# Antibody substitutions at a ferredoxin's cysteine-rich loop

An isoleucine stands out on a cysteine-rich loop of the target, a ferredoxin from Halanaerobiaceae. The binder is an antibody Fv with a heavy chain (HC) and a light chain (LC). All structures and outcomes here are computed, not measured, and real binding may differ.

Target sequence: MANPEDKFPENVRGPFFVDEGCISCGLCMEKAPYNFTFTVGDKHAIVNKQPETEEEQEQCMEALKSCPVDAIGFQ

Starting design: VH: EVQLQESGPSLVKPSQTLSLTCSVTGDSITSDQWSWIRKFPGNKLEYMGYIKLRGSARYHPSLKSRISITRDTSKNQYYLQLNSVTTEDTATYYCARNGLDYWGQGTSVTVSS VL: DIVLTQSPATLSVTPGDSVSLSCRASQSIHFVLHWYQQKSHESPRLLIKYASTLESGIPSRFSGSGSGTDFTLSINSVETEDFGMYFCQQAFSLPLTFGGGTKLEIK

The two are predicted to dock like this:
């Protein structure tokens, strides 16, 4: 379970976030391409847009469930 | 340009604690996450763990009971501490920026009585 | 743990030859496979990220391909500075793991 106390500062405000457990695998960007991106240099993923549609919400939830290191959270 | 340099003892006795320092220049250690990797005789590489942006660390499960990774932001250094070493800990130790794009030169450590 | 198996263990070639190095993962790692070069008495050098993305400053004779479990590093027209060890590494899952390496040596 991702820890909101460890979320990266580059996440945009909102319920989805990436925490410091991220290992830059990039799977979240495949699952929810409109909502997740890498920071400069591919150092880690962040949420760059909170979901605005039901489809984006489902994609973000799938990214959360699929993260192999459980670095994506919802609060 | 980011540069990393390992320092510490080259010989440690069994059951003692191995302590290494990585000195970083060209980047702030609070702007990135930083790793320790070791290479055993026979060319086997092992990712040991990393220190997160906020200063806590994540470790390889097999080392979790005896490893500690810490930092001193005022010195721009981070550290490896490995307790209760055995001859199986003999390796070249590397510090690296997370993502493994910049590595130190490596420091050879032998564990022997 | 995800095991990466590299083959061959040793590859002997003449400068100018083109070669391919194999890395096979014990389970799917999607595209999250990186390649490193390590020459004698040097630290590893990142060559390829995410199976196929060439790292800045790496000569274009290096390329990578594959996804899932099977990955290949290719070197077109090997140069004398290319001899050394090559390692694959997965960053899909913890613990991060490396392959056992392929030694590229002069024939």
């Amino acid at each position: 379970m991702a820890n909101p106390e460890d979320k990266f500062p580059e996440n945009v405000r909102g319920p989805f976030f990436v925490d410091e457990g991220c290992i830059s695998c990039g799977l979240c960007m495949e699952k929810a391409p409109y909502n997740f991106t890498f920071t400069v240099g591919d150092k880690h993923a962040i949420v760059n847009k909170q979901p605005e549609t039901e489809e984006e919400q489902e994609q973000c939830m799938e990214a959360l469930k699929s993260c192999p290191v459980d670095a994506i959270g919802f609060q | 340009e980011v540069q990393l340099q390992e320092s510490g003892p080259s010989l440690v006795k069994p059951s003692q604690t191995l302590s290494l320092t990585c000195s970083v220049t060209g980047d702030s250690i609070t702007s990135d996450q930083w790793s320790w990797i070791r290479k055993f005789p026979g060319n086997k590489l092992e990712y040991m763990g990393y220190i997160k942006l906020r200063g806590s660390a994540r470790y390889h499960p097999s080392l979790k009971s005896r490893i500690s990774i810490t930092r001193d932001t005022s010195k721009n250094q981070y550290y490896l501490q490995l307790n209760s070493v055995t001859t199986e800990d003999t390796a070249t130790y590397y510090c690296a920026r997370n993502g493994l794009d910049y590595w130190g030169q490596g420091t050879s450590v032998t564990v022997s009585s | 743990d995800i095991v990466l198996t590299q083959s061959p263990a040793t590859l002997s070639v003449t400068p100018g030859d083109s070669v391919s190095l194999s890395c096979r993962a014990s389970q799917s790692i999607h595209f999250v496979l990186h390649w490193y070069q390590q020459k004698s008495h040097e630290s590893p050098r990142l060559l390829i990220k995410y199976a196929s993305t060439l790292e800045s400053g790496i000569p274009s004779r290096f390329s990578g391909s594959g996804s899932g479990t099977d990955f290949t590093l290719s070197i077109n027209s090997v140069e004398t500075e290319d001899f050394g060890m090559y390692f694959c590494q997965q960053a899909f899952s913890l613990p991060l793991t490396f392959g056992g390496g392929t030694k590229l040596e002069i024939k």

Numbering is sequential along each chain. Residues marked HC or LC are the binder's, and all others are the target's. Each candidate is made from and compared with the current lead, initially the starting design.

## HC p.Gln33Ile

What happens when isoleucine replaces HC Gln33 in CDR-H1?

Prediction: The candidate underperforms in silico and is set aside. HC Gln33 rests against the target's Phe8, but with isoleucine no reliable complex emerges. A shorter, branched, nonpolar side chain may fit poorly here, though there are no new contacts to judge by.

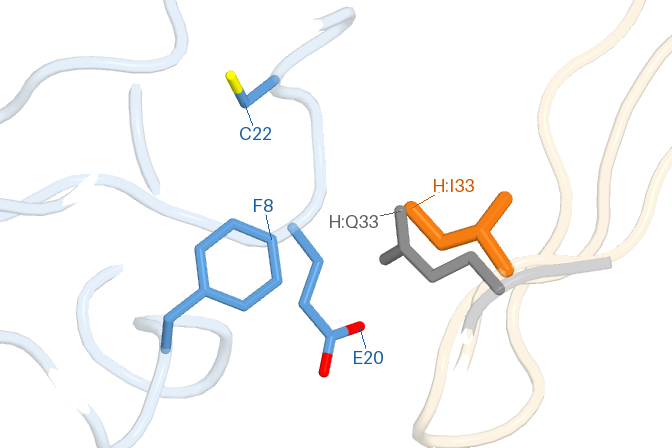
HC p.Gln33Ile beside target Phe8, Glu20 and Cys22, with the old side chain gray, the new one orange and target residues blue. Only one of the repeated predictions is pictured each time, with dashes for its possible hydrogen bonds; the text counts only contacts that most of the models share.

## HC p.Arg54Asn

How does asparagine fare in place of HC Arg54 in CDR-H2?

Prediction: Predicted affinity is about the same, so the current lead stays. The arginine forms a salt bridge with Glu20 and hydrogen bonds to the Asp6 and Lys7 backbone. Asparagine only hydrogen bonds to Asp6, but new bonds from HC Gln33 to Glu20 may compensate.

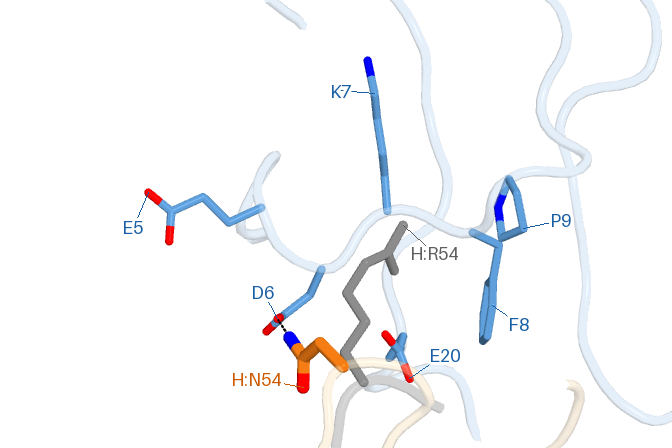
HC p.Arg54Asn with target Asp6, Lys7, Glu20 and neighbors.

## LC p.Phe92Trp

What does a larger ring do at LC Phe92 in CDR-L3?

Prediction: The modelled interaction holds roughly steady, and the substitution is not kept. Phenylalanine lies against Leu27 and Pro68, whereas tryptophan lies against Cys25 and Leu27. One nonpolar contact seems to stand in for another.

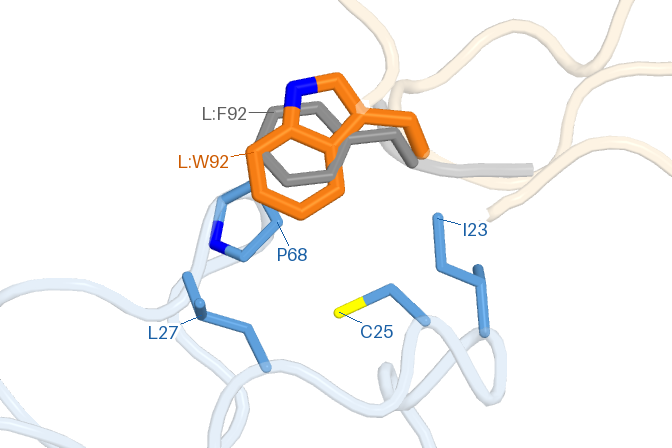
LC p.Phe92Trp with target Ile23, Cys25, Leu27 and Pro68.

## HC p.Gln33Asn

What follows from shortening HC Gln33 to asparagine?

Prediction: This is predicted to impair binding and is dropped. The glutamine's contact with Phe8 gives way to an uncertain docking arrangement. Since asparagine keeps the amide yet falls short as isoleucine does, reach may matter more than polarity alone.

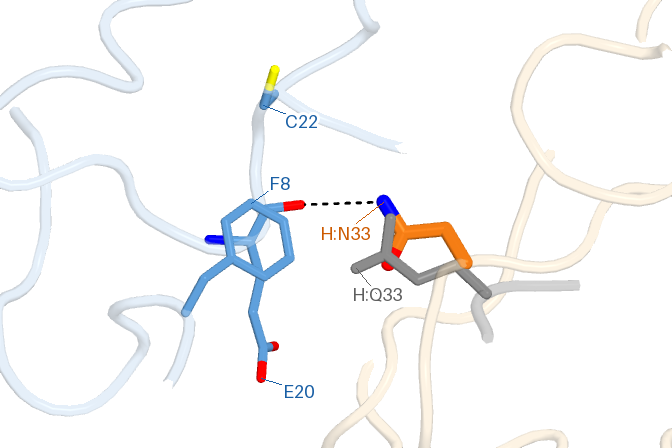
HC p.Gln33Asn with target Phe8, Glu20 and Cys22.

## HC p.Gln33Lys

And what about lysine at HC Gln33?

Prediction: The candidate ties with the current lead in silico and does not replace it. The long, positive side chain trades the Phe8 contact for a hydrogen bond to the Cys22 backbone. CDR-H2 meanwhile loses bonds to the backbone of Asp6, Glu20 and Gly21, which may cancel the benefit.

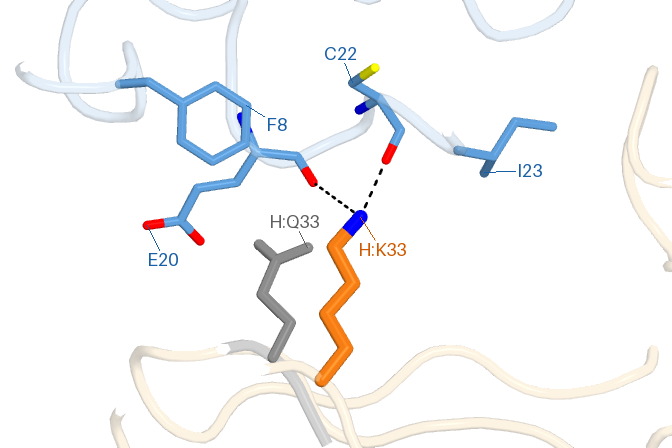
HC p.Gln33Lys with target Phe8, Glu20, Cys22 and Ile23.

## LC p.Phe92Tyr

Does adding a hydroxyl to LC Phe92 matter?

Prediction: There is no clear predicted gain or loss, and phenylalanine stays. Tyrosine covers the same Leu27 and Pro68, and its hydroxyl finds no target partner. This nonpolar patch appears to accept any of the aromatic rings tried.

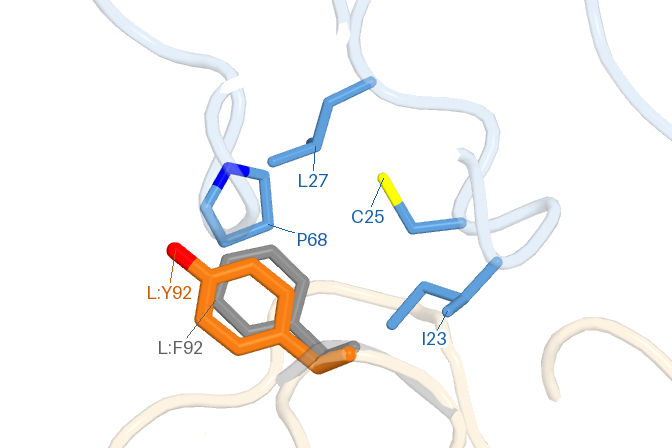
LC p.Phe92Tyr with target Ile23, Cys25, Leu27 and Pro68.

## LC p.Ala91Asn

What comes of putting asparagine at LC Ala91 in CDR-L3?

Prediction: The modelled interaction gets stronger, and this candidate becomes the current lead. Alanine only grazes Ile23 and Cys25, while asparagine hydrogen bonds to the Ile23 backbone. A small amide plausibly suits the loop because it can pair with the main chain without crowding it.

Elsewhere, HC Asp27 gains a salt bridge with Lys43 and LC Phe31 meets Leu27. HC Tyr50 loses its bond to Glu20, and LC Tyr50 its contact with Asp42.

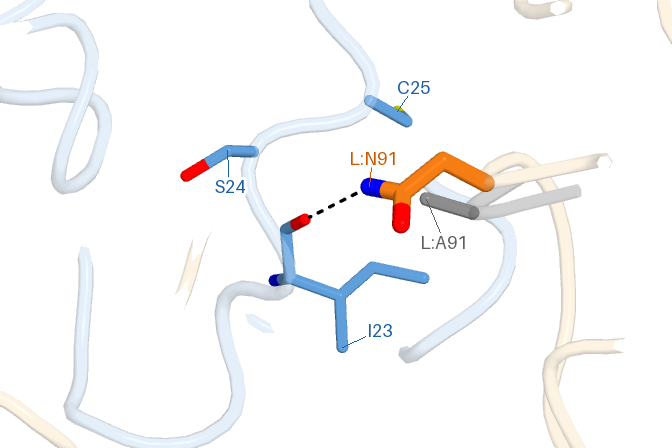
LC p.Ala91Asn with target Ile23, Ser24 and Cys25.

## LC p.Ser93Gln

How does glutamine do at LC Ser93, also in CDR-L3?

Prediction: Binding is predicted to stay much the same, so serine remains. Serine brushes Ile23, and glutamine brushes both Ile23 and Pro68. These nonpolar side chains offer an amide little, and LC Phe31 loses its contact with Leu27.

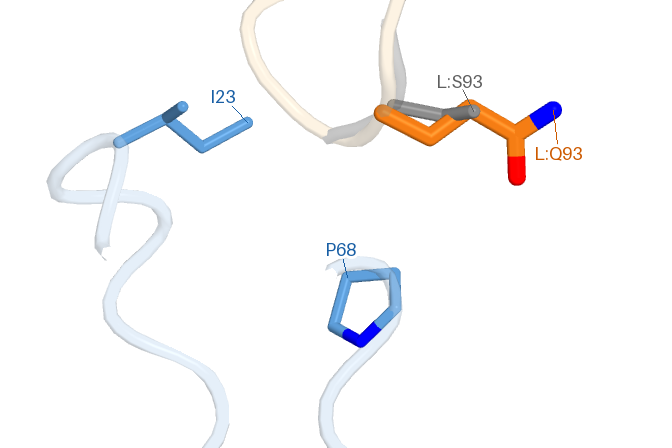
LC p.Ser93Gln with target Ile23 and Pro68.

## LC p.Ser93Met

What if LC Ser93 becomes methionine?

Prediction: The candidate runs level in silico and is not carried forward. Methionine exchanges serine's faint touch on Ile23 for real packing against Pro68. LC Phe31 again leaves Leu27, possibly offsetting the new contact.

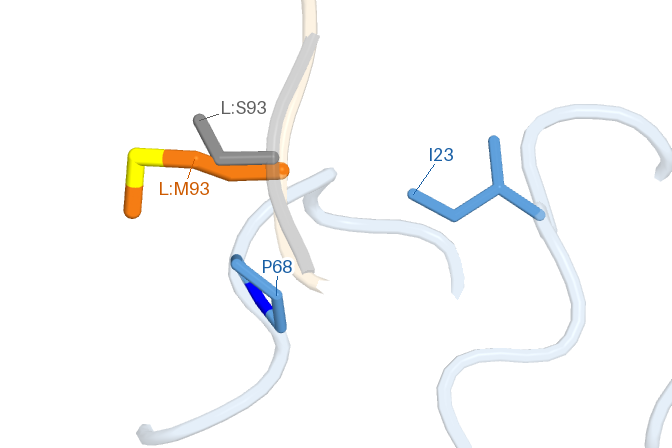
LC p.Ser93Met with target Ile23 and Pro68.

## HC p.Lys52Tyr

What is the effect of tyrosine at HC Lys52 in CDR-H2?

Prediction: Predicted affinity barely moves, and the current lead stands. Here lysine lies against Glu20 without a salt bridge, and tyrosine does likewise, so the charge seems dispensable. HC Gln33 gains a bond to the Glu20 backbone, while HC Arg54 and HC Arg58 lose backbone bonds.

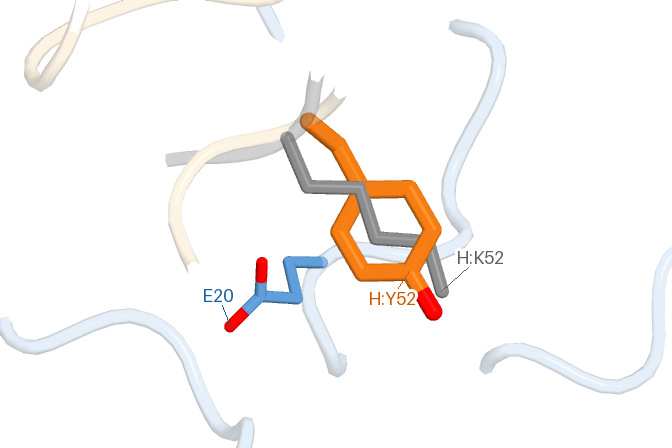
HC p.Lys52Tyr with target Glu20.

## LC p.Asn91Phe

How does phenylalanine compare with the current lead's LC Asn91?

Prediction: The result is a predicted loss, so asparagine stays. The ring leans on Ile23 but cannot hydrogen bond to its backbone, and LC Leu94 loses contact with that residue. Nonpolar bulk seems a poor exchange for the bond, even though HC Tyr50 regains its bond to Glu20.

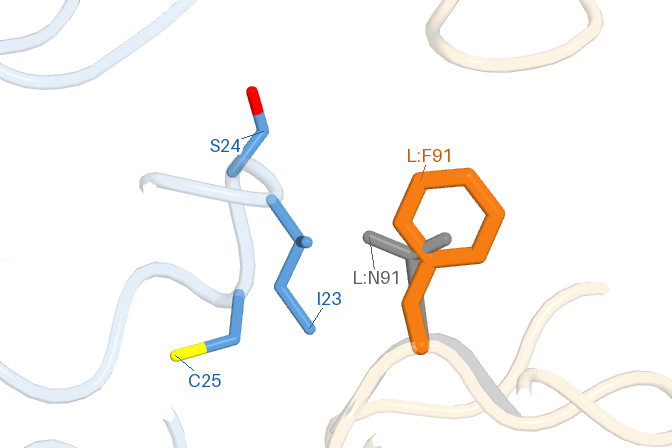
LC p.Asn91Phe with target Ile23, Ser24 and Cys25.

## LC p.Tyr50Leu

What does leucine do in place of LC Tyr50 in CDR-L2?

Prediction: The modelled interaction gets much weaker, and the candidate is dropped. Tyrosine hydrogen bonds to the Ser24 backbone and nestles against Cys25 and Phe38. Leucine cannot make the bond and hardly reaches either side chain. Both ring and hydroxyl probably contribute, but this substitution cannot separate them.

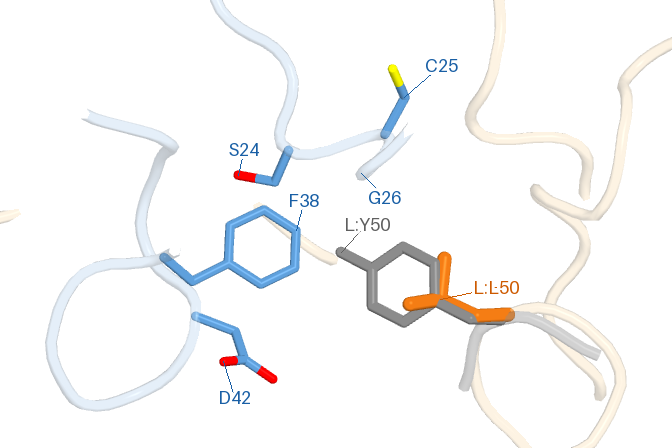
LC p.Tyr50Leu with target Ser24, Cys25, Phe38 and neighbors.

## LC p.Asn91Asp

What happens when LC Asn91 becomes aspartate?

Prediction: Predicted affinity is far lower, and asparagine is retained. Where asparagine bonds to the Ile23 backbone, aspartate yields no dependable pose. The two are nearly the same shape, so the likely cause is losing a hydrogen bond donor, adding negative charge near an acidic target, or both.

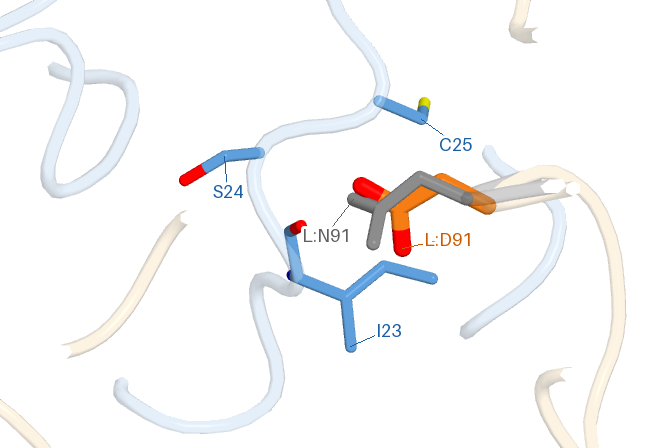
LC p.Asn91Asp, laid onto the current lead's pose, with target Ile23, Ser24 and Cys25.

## HC p.Leu53His

How does histidine fare at HC Leu53 in CDR-H2?

Prediction: The computed outcome is essentially unchanged, and leucine stays. Both side chains sit against Phe8 and Glu20, suggesting that either shape fits. HC Gln33 and HC Asn98 gain bonds to the backbone of Cys22 and Lys43, respectively, while HC Arg58 loses its bond to Gly21.

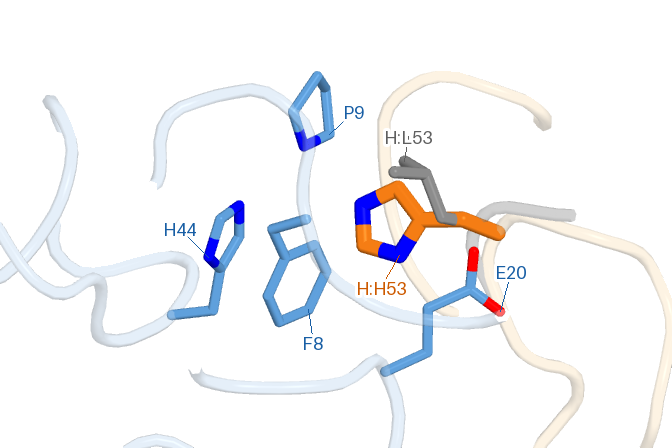
HC p.Leu53His with target Phe8, Pro9, Glu20 and His44.

## HC p.Gln33Arg

What does arginine do at HC Gln33?

Prediction: The candidate outperforms the current lead in silico and takes its place. Instead of resting on Phe8, arginine hydrogen bonds to the Cys22 backbone and lies along Ile23. HC Asn98 also bonds to the Lys43 backbone, although HC Leu53, HC Arg58 and LC Leu94 give up contacts.

Lysine reaches the Cys22 backbone too, without a predicted gain, so length and charge seem insufficient. Arginine's broad tip and its packing on Ile23 may make the difference, though the lysine is tested in an earlier lead.

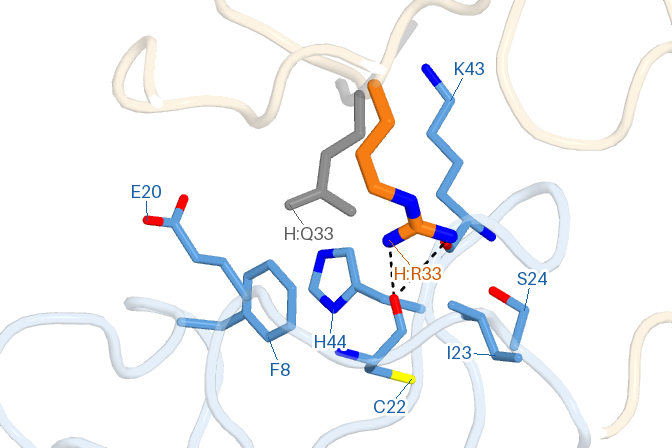
HC p.Gln33Arg with target Phe8, Cys22, Ile23 and neighbors.

## LC p.Lys49Leu

What follows when the framework residue LC Lys49 becomes leucine?

Prediction: The substitution is predicted to impair binding severely and is not kept. Lysine forms a salt bridge with Asp42, whereas leucine makes no lasting target contact. The charge pair appears important, since new polar contacts with Glu20 and Asp6 do not rescue the candidate. HC Arg54 also loses part of its hold on Glu20.

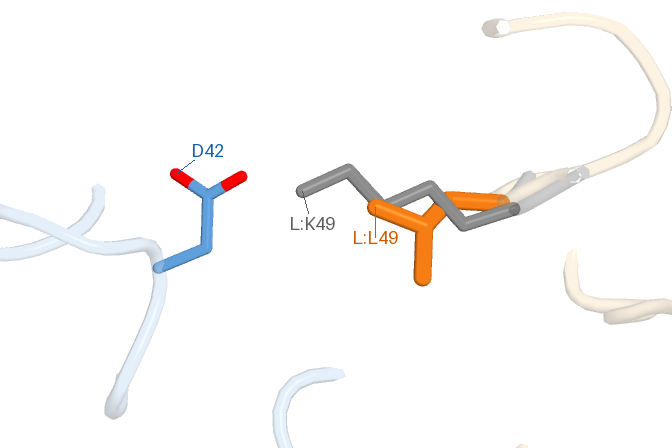
LC p.Lys49Leu with target Asp42.

## HC p.Asp32Pro

How does proline do at HC Asp32 in CDR-H1?

Prediction: Modelled binding is about even, so aspartate remains. Its salt bridge with Lys43 gives way to proline's packing against Phe8 and His44. That packing, with new contacts from HC Tyr50, HC Leu53 and HC Asn98, may balance the missing charge pair.

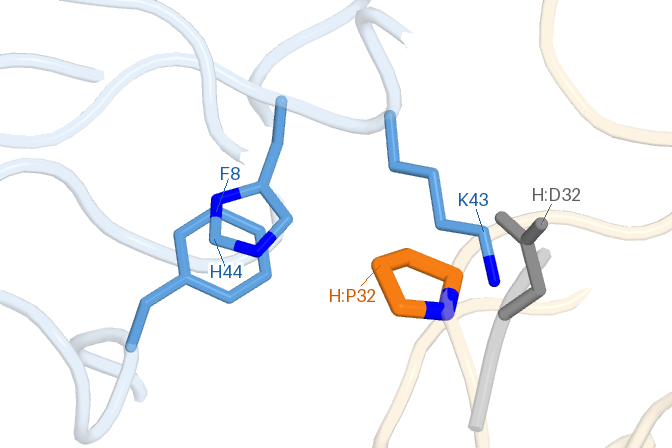
HC p.Asp32Pro with target Phe8, Lys43 and His44.

## HC p.Gly99Pro

What comes of proline at HC Gly99 in CDR-H3?

Prediction: Predicted affinity is higher, and the candidate becomes the current lead. Glycine has no consistent target contact, while proline settles against Asp42. HC Arg33 gains a hydrogen bond to Ser24, and LC Asn91 gains one to the Ser24 backbone. Proline may stiffen this short CDR and help seat its neighbors.

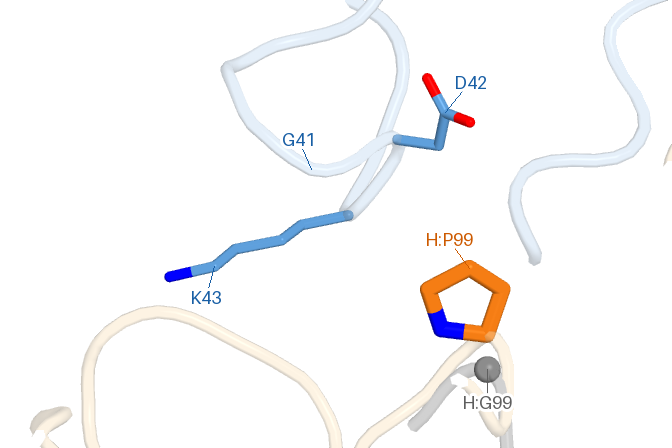
HC p.Gly99Pro with target Gly41, Asp42 and Lys43.

## The final design

The best design carries LC p.Ala91Asn, HC p.Gln33Arg and HC p.Gly99Pro. It far outperforms the starting design in silico, and its interface is predicted with confidence.

Final sequence: VH: EVQLQESGPSLVKPSQTLSLTCSVTGDSITSDRWSWIRKFPGNKLEYMGYIKLRGSARYHPSLKSRISITRDTSKNQYYLQLNSVTTEDTATYYCARNPLDYWGQGTSVTVSS VL: DIVLTQSPATLSVTPGDSVSLSCRASQSIHFVLHWYQQKSHESPRLLIKYASTLESGIPSRFSGSGSGTDFTLSINSVETEDFGMYFCQQNFSLPLTFGGGTKLEIK

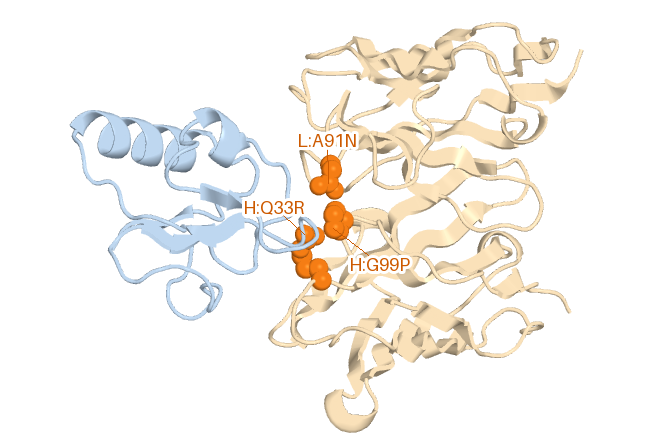
The whole final complex, with the target pale blue, the binder pale orange and side chains that differ from the start as orange spheres.

## What does this target want from a binder?

The predictions favor hydrogen bonds to the target's loop from Cys22 to Ser24, especially its backbone. These come from a long arginine at HC 33, a neutral amide at LC 91 and a tyrosine at LC 50, whose ring also meets Phe38. At Asp42, they favor a positive partner at LC 49 and a compact proline at HC 99.

Other positions look more forgiving. Each aromatic tried at LC 92 serves the nonpolar surface around Leu27 and Pro68, and the substitutions at LC 93 and HC 32, 52, 53 and 54 leave predicted binding about level.

The models disfavor the shorter isoleucine and asparagine at HC 33 and a bulky phenylalanine at LC 91. The largest predicted losses come from aspartate at LC 91 and from leucine replacing either LC Tyr50 or LC Lys49.